# Editing an antibody Fv against a DUF2277 domain-containing protein

The starting antibody Fv covered a surface of a DUF2277 domain-containing protein formed by two helical stretches and the loop between them, with several exposed arginines. All structures and binding outcomes here were computed, not measured.

Target: MCRSIKTLRPPAQPQWATDDEIHEAALQYVRKVSGFRAPAAHNREVFEHAVAEVARATAALMAGLEVKGQS

Starting design: VH: QVQLVQSGAEVKKPGSSVKVSCKASGGDFSNYEISWVRQAPGQGLEWMGGIMPSLDSTNYAQKFQGRVTITADESTSTAYMELSSLRSEDTAVYYCAREKPGEAQLILAYWGRGTLVTVSS VL: DIQMTQSPSTLSASVGDRVTITCRASEGIDIYLAWYQQKPGKAPKLLIYKADILQSGVPSRFSGSRSGTEFTLTISSLQPDDFATYYCQQIDDDPLTFGGGTKVEIK

The two are predicted to dock like this:
């Protein structure tokens, strides 16, 4: 488990993650798995595309989750 | 709110070393680059290097390679910059700065107030 | 290393003037340039990133533009608070080099 990636819906704060929070989590994930803190020019397209795809998948996850007892 | 608190001013002799601290508050320390930027009196800004603790990754400007060591302590949310073999031209204000969230490139949005290091014989 | 050539080094202007500061990169950096404002005794303050995006809280009289490797910071109508030194920084590739600065002084 990567301890650096923030939980987007922590048990104590069961509110929906914002688009900015999802994007930030995606960026941190791609940095971690790639080992690049920032892409050089020749890697920028593949790096930023990966961030967008991870963000899209994460958004789908967050939209699909059901939270028991949130009311 | 990100805040960066730097250690106090130092006076050093040529040939010695200095270690400046930068304590970050505002949560997630490990996932953001802390860069070090210096400014000699009356001069411009000079990027020295930086660290992203989650990657255990340090990067240095070639000019400082071999003399600068940048480290971080995640348990205290503190970054450190150590400069060795000090010379009078190393007299400067040393800033730490943290990147803006949400951007892949390192945009220095949050700055400490600076630490004056004076090197004199 | 990518060198950033900033001009002019000093600029005298009056309140209300349109001020233009230029930064040229020694090689292509796409849009990856930031602008900072610094007042004496203070840390730099981010104004603009990615060539033309205003940082939150920065007045709209500040704008940035790019033409190839030449970047421009414009203050449309100079205010008393704008007398400061301005720096560009390329953020495309390490080392993340700064321009030499432009001091904007009262005429």
């Amino acid at each position: 488990m990567c301890r650096s990636i923030k939980t987007l819906r922590p048990p104590a704060q069961p509110q929906w993650a914002t688009d900015d929070e999802i994007h930030e989590a995606a960026l941190q994930y791609v940095r971690k798995v790639s080992g690049f803190r920032a892409p050089a020019a020749h890697n920028r397209e593949v790096f930023e595309h990966a961030v967008a795809e991870v963000a899209r998948a994460t958004a789908a996850l967050m939209a699909g989750l059901e939270v028991k007892g949130q009311s | 709110q990100v805040q960066l608190v730097q250690s106090g001013a130092e006076v050093k002799k040529p040939g010695s070393s200095v270690k400046v601290s930068c304590k970050a508050s505002g949560g997630d320390f490990s996932n953001y680059e802390i860069s070090w930027v210096r400014q000699a009196p009356g001069q411009g800004l000079e990027w020295m290097g930086g660290i992203m603790p989650s990657l255990d990754s340090t990067n240095y400007a070639q000019k400082f390679q071999g003399r600068v060591t940048i480290t971080a302590d995640e348990s205290t949310s503190t970054a450190y910059m150590e400069l060795s073999s000090l010379r009078s031209e190393d007299t400067a204000v040393y800033y730490c700065a943290r990147e803006k969230p949400g951007e892949a490139q390192l945009i220095l949005a949050y700055w400490g107030r600076g630490t004056l290091v004076t090197v004199s014989s | 290393d990518i060198q950033m050539t900033q001009s002019p080094s000093t600029l005298s202007a009056s309140v209300g003037d349109r001020v233009t500061i230029t930064c040229r990169a020694s090689e292509g950096i796409d849009i990856y340039l930031a602008w900072y404002q610094q007042k004496p005794g203070k840390a730099p303050k981010l104004l603009i990133y990615k060539a033309d995006i205003l940082q939150s809280g920065v007045p709209s009289r500040f704008s940035g533009s790019r033409s190839g490797t030449e970047f421009t910071l414009t203050i449309s109508s100079l205010q008393p608070d704008d007398f400061a030194t301005y720096y560009c920084q390329q953020i495309d590739d390490d080392p993340l080099t700064f321009g030499g600065g432009t001091k904007v002084e009262i005429k």

HC and LC mark the binder's heavy and light chains, each numbered sequentially rather than by an antibody scheme. Residues without a chain label belong to the target. Each variant was made from the running best and compared with it.

## HC Tyr32Trp, Ser54Asn, Leu55Val and Pro101Asn

Swapping in these four edits gave a stronger predicted binder, which became the running best. In CDR-H1, HC Trp32 stayed against Glu24 but lost the tyrosine's hydrogen bond, while HC Asn101 in CDR-H3 moved into closer contact with that glutamate. In CDR-H2, HC Asn54 added packing against Lys32, and HC Val55 kept Arg31 while trading Lys32 and Arg37 for Gly35. Closer packing may have outweighed the lost bonding, but no edit was isolated.

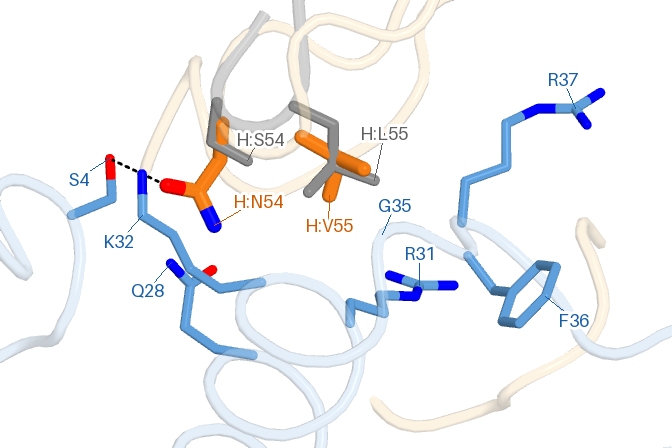
HC Leu55Val and Ser54Asn near Arg31, Lys32 and Gly35, with old side chains gray, new ones orange and target residues blue. In every panel, a dashed line is a polar contact in that particular model; the text counts only contacts that most of the models share.

## HC Asn31Arg and Ala104Phe

For this pair, the computed result was a gain in binding, and both edits were carried forward. HC Arg31 kept the hydrogen bond to Gln28 and added a salt bridge to Glu24. In CDR-H3, HC Ala104 had touched Pro39 and Phe47 and bonded to Arg31 through its backbone. The phenylalanine instead lay against His23, Leu27, Phe47, Glu48 and Val51. Charge pairing and burial of this largely nonpolar patch could both have helped.

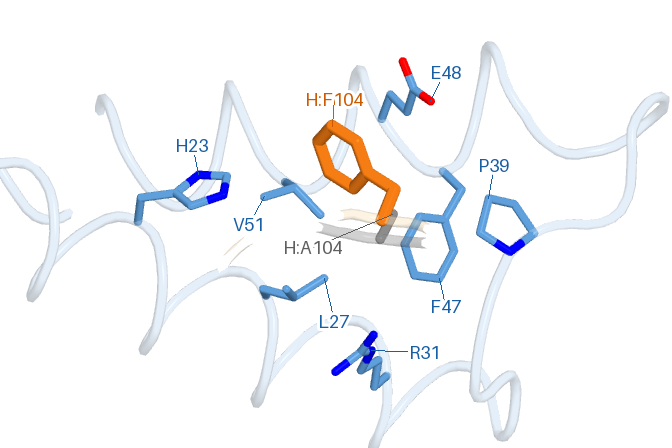
HC Ala104Phe with His23, Leu27, Phe47 and Val51.

## HC Ser57Pro and Phe104Gly, LC Asp30Glu and Tyr32Leu

This variant showed a large loss of predicted affinity. Lacking a side chain, HC Gly104 left the nonpolar patch unfilled, and HC Pro57 lost the serine's contact with Arg37. LC Leu32 shifted from Arg44 to Ala41. LC Glu30 gained a salt bridge to Arg44, but LC Asp92 lost its own.

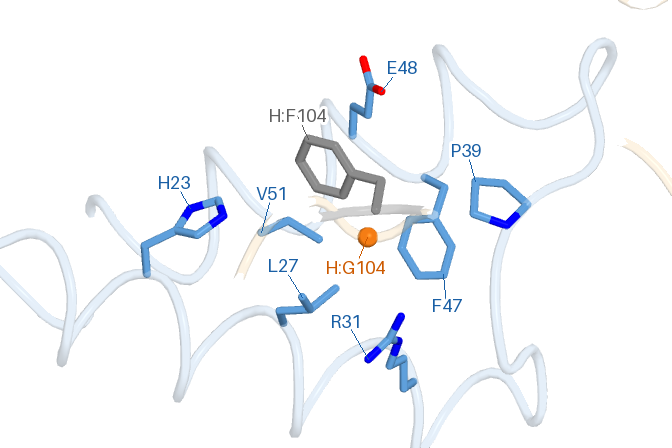
HC Phe104Gly with Leu27, Pro39 and Phe47.

## HC Asn59Arg, Gly102Asn and Phe104Tyr, LC Tyr32Gly

With these edits present, the modelled hold on the target loosened sharply. No reliable binding geometry emerged, so new contacts could not be assigned. HC Asn59 had rested against Arg37, where another arginine might be repelled, and glycine removed the LC Tyr32 ring that had met Arg44.

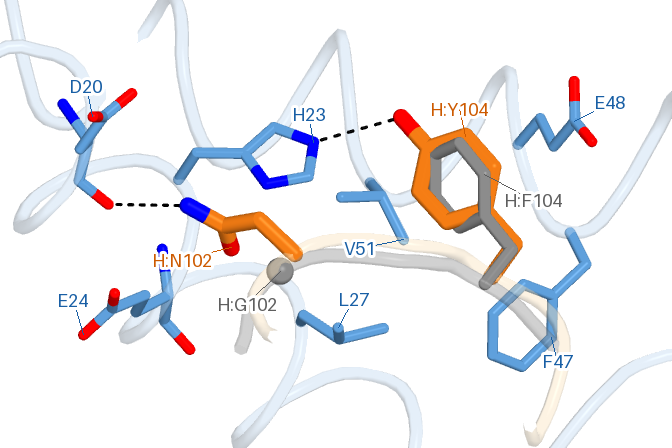
HC Phe104Tyr and Gly102Asn near His23, Leu27 and Phe47.

## HC Glu103Trp and LC Asp92Glu

Introducing this pair left a much weaker predicted binder whose placement was uncertain. HC Glu103 had bonded to Arg31 through its backbone, and LC Asp92 had paired with Arg44. Added bulk or a longer acid might have disturbed either arrangement.

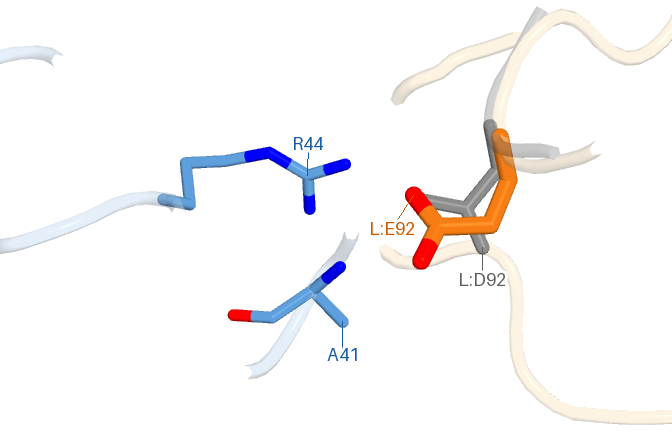
LC Asp92Glu near Ala41 and Arg44, overlaid on the earlier design's pose.

## HC Glu99Asp and Phe104Tyr

Computed binding for this pair fell far below the running best, with no dependable model of the complex. The shorter aspartate might not have reached Arg31, the salt-bridge partner of HC Glu99. Tyrosine also brought a hydroxyl that could be costly to bury near Leu27 and Val51.

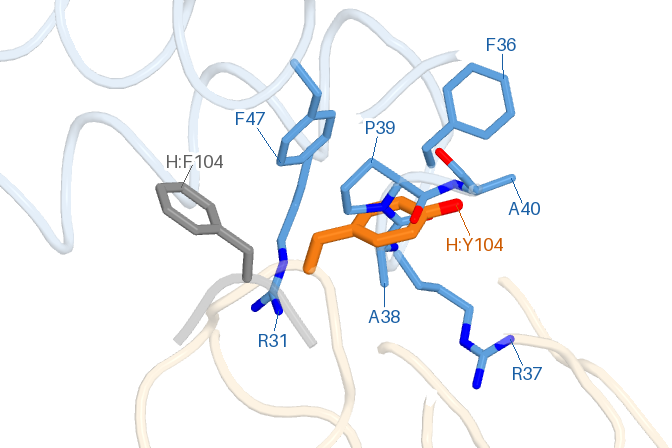
HC Phe104Tyr near Arg31, Pro39 and Phe47, overlaid on the earlier design's pose.

## HC Met52Trp and Gln105Tyr

Predicted affinity dropped steeply for this variant, and its position on the target was unresolved. Flexible HC Met52 had fitted against Arg31 and Arg37, where a rigid indole may have been too bulky. HC Gln105 had only grazed Ala38, Pro39 and Arg44.

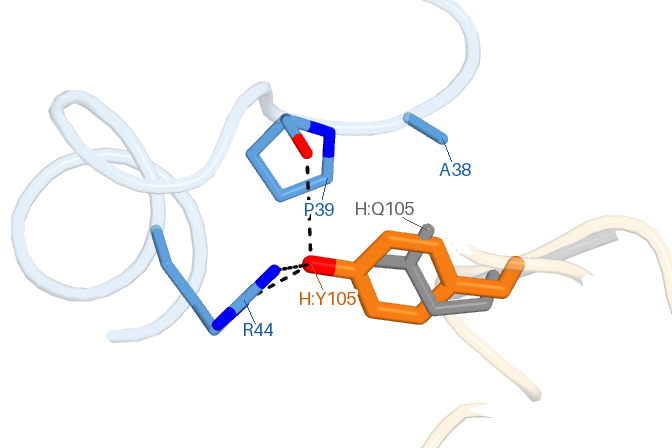
HC Gln105Tyr with Ala38, Pro39 and Arg44.

## HC Arg31His and Phe104Leu

With these two edits, the predicted hold loosened. HC His31 kept Gln28 and bonded to the Ser4 backbone, but gave up the Glu24 salt bridge. HC Leu104 met Pro39, Phe47 and Glu48 while losing His23, Leu27 and Val51. New hydrogen bonds to Arg44 apparently did not compensate.

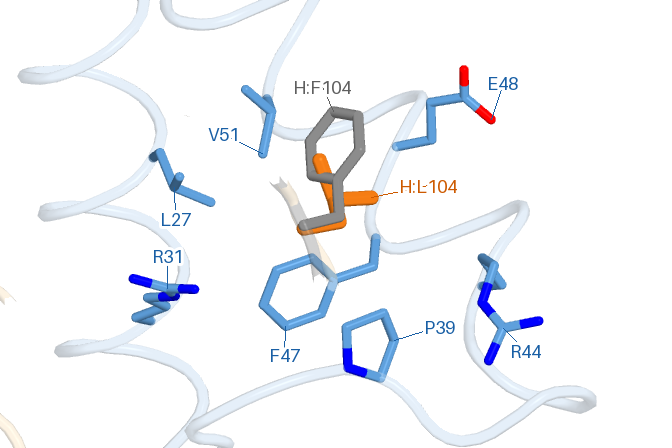
HC Phe104Leu with Leu27, Pro39, Phe47 and Val51.

## HC Glu33Tyr, Met52Tyr, Glu103Tyr and Leu106Tyr

Swapping in four tyrosines produced a far weaker predicted binder with no trustworthy pose. All the replaced residues had contacted Arg31 or Arg37, including HC Glu33 through a salt bridge to Arg37. Lost negative charge and crowding were both plausible causes.

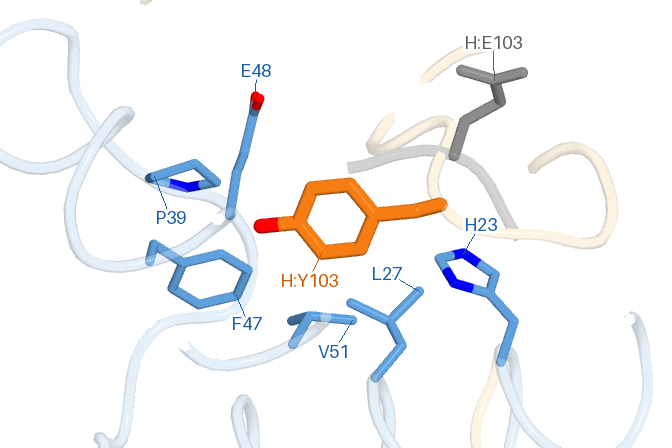
HC Glu103Tyr near His23, Leu27 and Phe47, overlaid on the earlier design's pose.

## HC Ser57Val and LC Tyr32Trp

The computed result for this pair was a loss relative to the running best. HC Val57 still touched Arg37, and LC Trp32 in CDR-L1 still lay against Arg44. These unchanged contacts did not explain the decline.

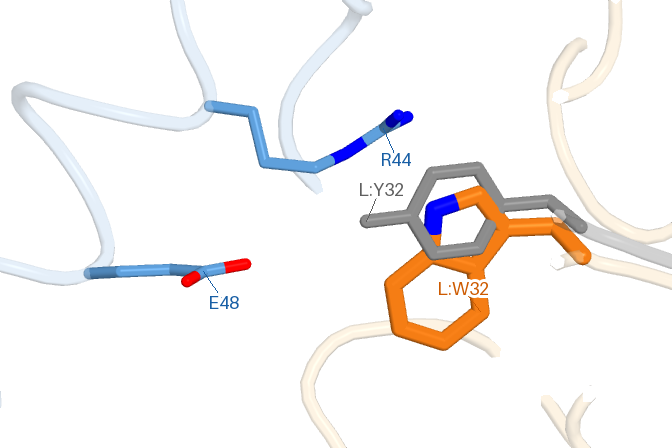
LC Tyr32Trp with Arg44 and Glu48.

## HC Ser57Asn and LC Tyr32Phe

This variant suffered a large loss of predicted affinity. LC Phe32 retained the Arg44 contact, but HC Asn57 only brushed Gly35 and Arg37, and HC Arg31 lost its packing against Glu24. These modest changes hardly accounted for so large a drop.

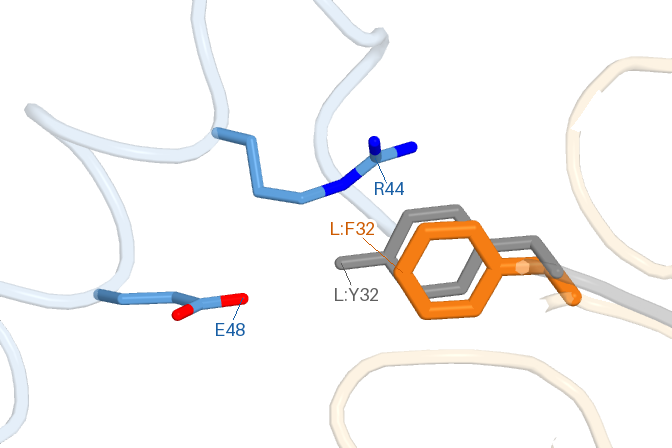
LC Tyr32Phe with Arg44 and Glu48.

## HC Asn54Ser and Phe104Val

Once these edits were present, the modelled hold weakened. In the running best, HC Asn54 hydrogen-bonded to both the side chain and backbone of Gln28 and, through its own backbone, to Lys32. The shorter serine lost these bonds. HC Val104 bonded to Arg31 through its backbone and touched Pro39, Phe47 and Glu48, but fell short of His23, Leu27 and Val51.

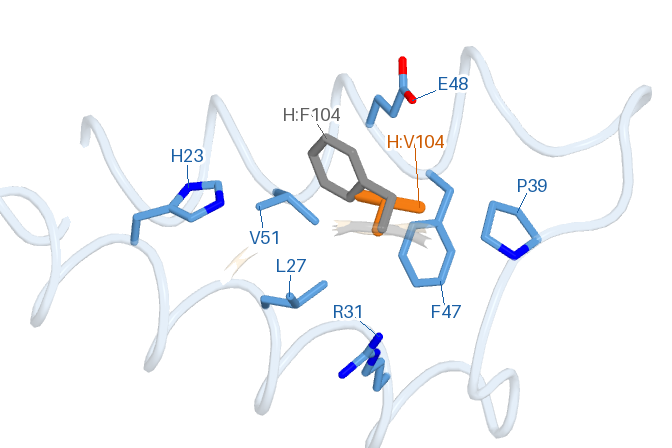
HC Phe104Val with Leu27, Arg31, Pro39 and Phe47.

## HC Trp32Phe and Val55Arg

Substituting this pair gave a much weaker predicted binder that could not be placed reliably. HC Val55 had sat against Arg31 and Gly35, so arginine probably brought like charges together. Phenylalanine also offered Glu24 a smaller ring than HC Trp32 had.

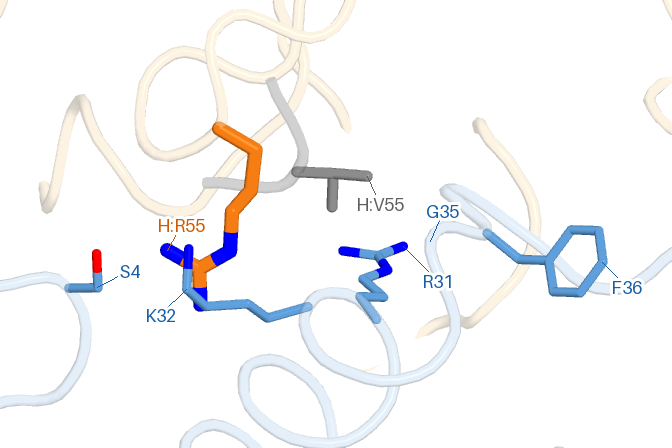
HC Val55Arg near Arg31, Lys32 and Gly35, overlaid on the earlier design's pose.

## HC Asn54Ser, Phe104Leu and Gln105Trp, LC Asp92Arg

Computed binding for this combination was far below the running best. The charge reversal to LC Arg92 in CDR-L3 removed a salt bridge to Arg44, and HC Ser54 lost the Gln28 bonds. HC Leu104 reached Leu27 but not His23 or Val51. New contacts from HC Trp105 to Pro39 and Arg44 seemingly could not offset these losses.

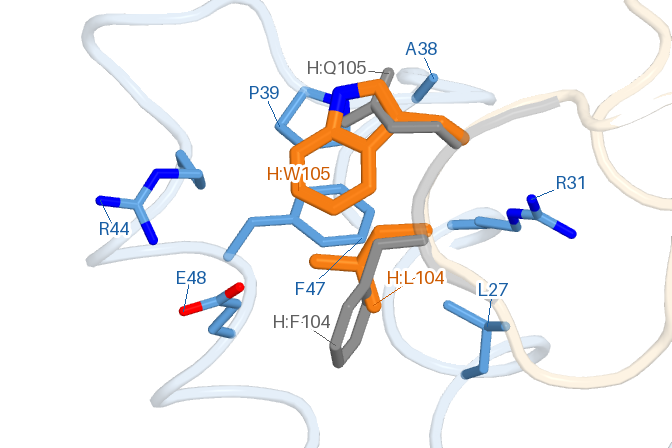
HC Phe104Leu and Gln105Trp with Leu27, Pro39, Arg44 and Phe47.

## HC Ser57Ile, Glu103Thr, Phe104Thr and Gln105Arg

Predicted affinity fell sharply for this variant. Small, polar HC Thr104 touched Phe47 and bonded to Glu48 but left Leu27 and Val51. HC Arg105 bonded to the Pro39 backbone, yet its positive charge sat near Arg44, probably at a cost. HC Ile57 moved from Arg37 to Gly35, while HC Thr103 preserved the backbone bond to Arg31.

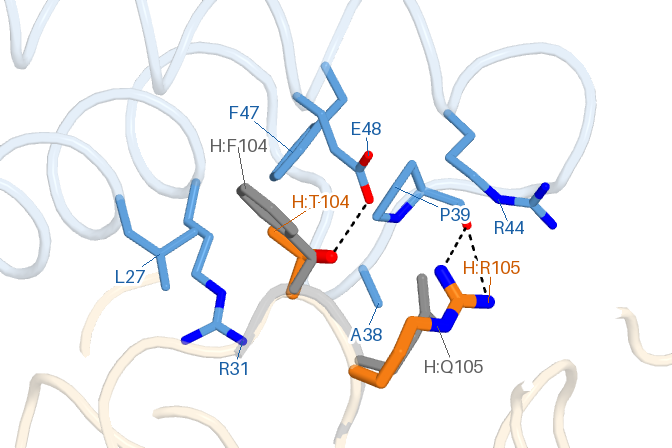
HC Phe104Thr and Gln105Arg with Pro39, Arg44, Phe47 and Glu48.

## HC Asn54Ala and Phe104Trp

With this pair in place, the predicted hold loosened greatly. HC Ala54 lacked the amide that had bonded to Gln28. HC Trp104 lay against Ala38, Pro39, Arg44 and Phe47 and bonded to Arg31 and Glu48, but left His23, Leu27 and Val51, suggesting that the larger ring did not fit there. Packing against Glu24 also diminished.

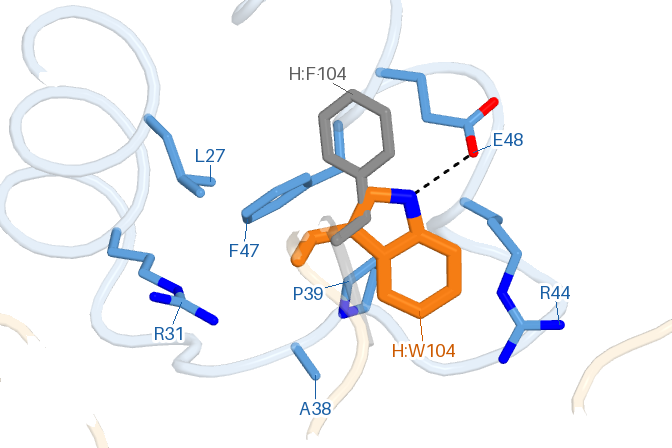
HC Phe104Trp with Leu27, Pro39, Arg44 and Phe47.

## HC Trp32Tyr, Met52Phe, Asn54Ser and Phe104Val

Swapping in these edits left a far weaker predicted binder without a credible pose. The serine and valine together had been less damaging, which suggested an added cost from HC Tyr32 near Glu24, HC Phe52 near Arg31 and Arg37, or both.

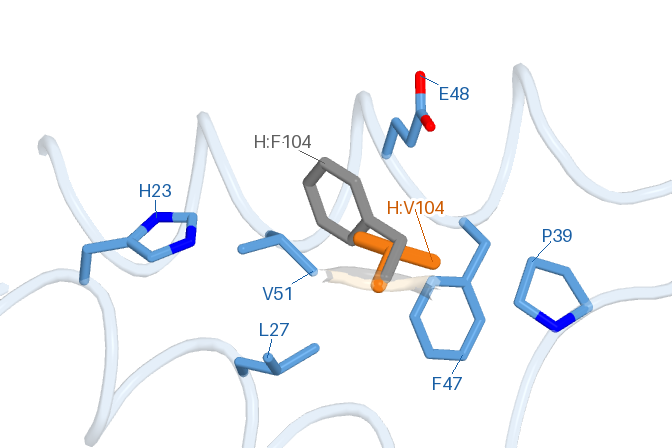
HC Phe104Val with Leu27, Phe47 and Val51.

## HC Arg31Asn, Asn54Ser, Asn101Glu and Phe104Ile

The computed result here was a large loss, and the binding geometry was uncertain. The edits removed the charge that paired with Glu24, the amide that bonded to Gln28 and the ring over the nonpolar patch. HC Glu101 may also have repelled Glu24, which the asparagine had touched.

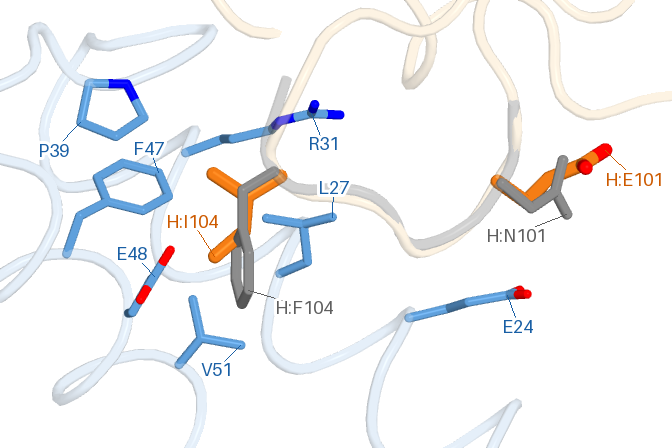
HC Phe104Ile and Asn101Glu with Glu24, Leu27 and Phe47.

## The final design and the target's preferences

The best design overall was the second variant, carrying HC Asn31Arg, Tyr32Trp, Ser54Asn, Leu55Val, Pro101Asn and Ala104Phe. It was predicted to bind far better than the start, with moderate confidence in its interface.

Final design: VH: QVQLVQSGAEVKKPGSSVKVSCKASGGDFSRWEISWVRQAPGQGLEWMGGIMPNVDSTNYAQKFQGRVTITADESTSTAYMELSSLRSEDTAVYYCAREKNGEFQLILAYWGRGTLVTVSS VL: DIQMTQSPSTLSASVGDRVTITCRASEGIDIYLAWYQQKPGKAPKLLIYKADILQSGVPSRFSGSRSGTEFTLTISSLQPDDFATYYCQQIDDDPLTFGGGTKVEIK

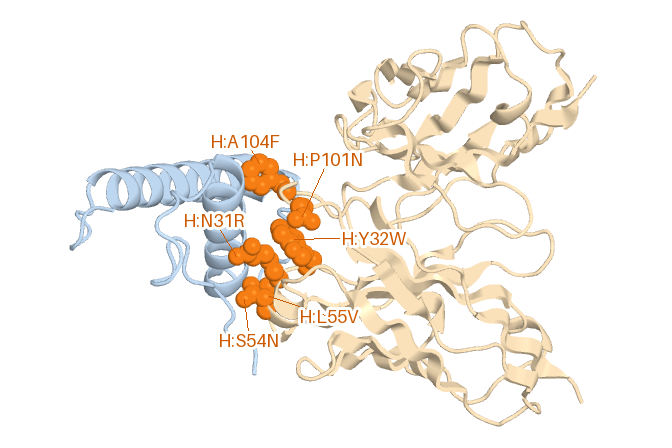
The whole final complex, with the target pale blue, the binder pale orange and side chains that differ from the start as orange spheres.

The predictions favored phenylalanine at HC 104, spanning His23, Leu27, Phe47, Glu48 and Val51. Every variant that replaced it fared worse, although each carried other edits too. They also favored HC Arg31, HC Trp32 and neutral HC Asn101 around Glu24, and the HC Asn54 amide at Gln28.

The target's arginines were best met by acids: HC Glu99 for Arg31, HC Glu33 and LC Asp94 for Arg37, and LC Asp92 for Arg44. HC Met52, HC Val55, HC Ser57 and LC Tyr32 supplied the packing around them. With the caveat that no edit was tested alone, the predictions argued against positive charge near these arginines, aromatic rings at HC 52, altered acid lengths in the salt bridges, and anything smaller, larger or more polar than phenylalanine at HC 104.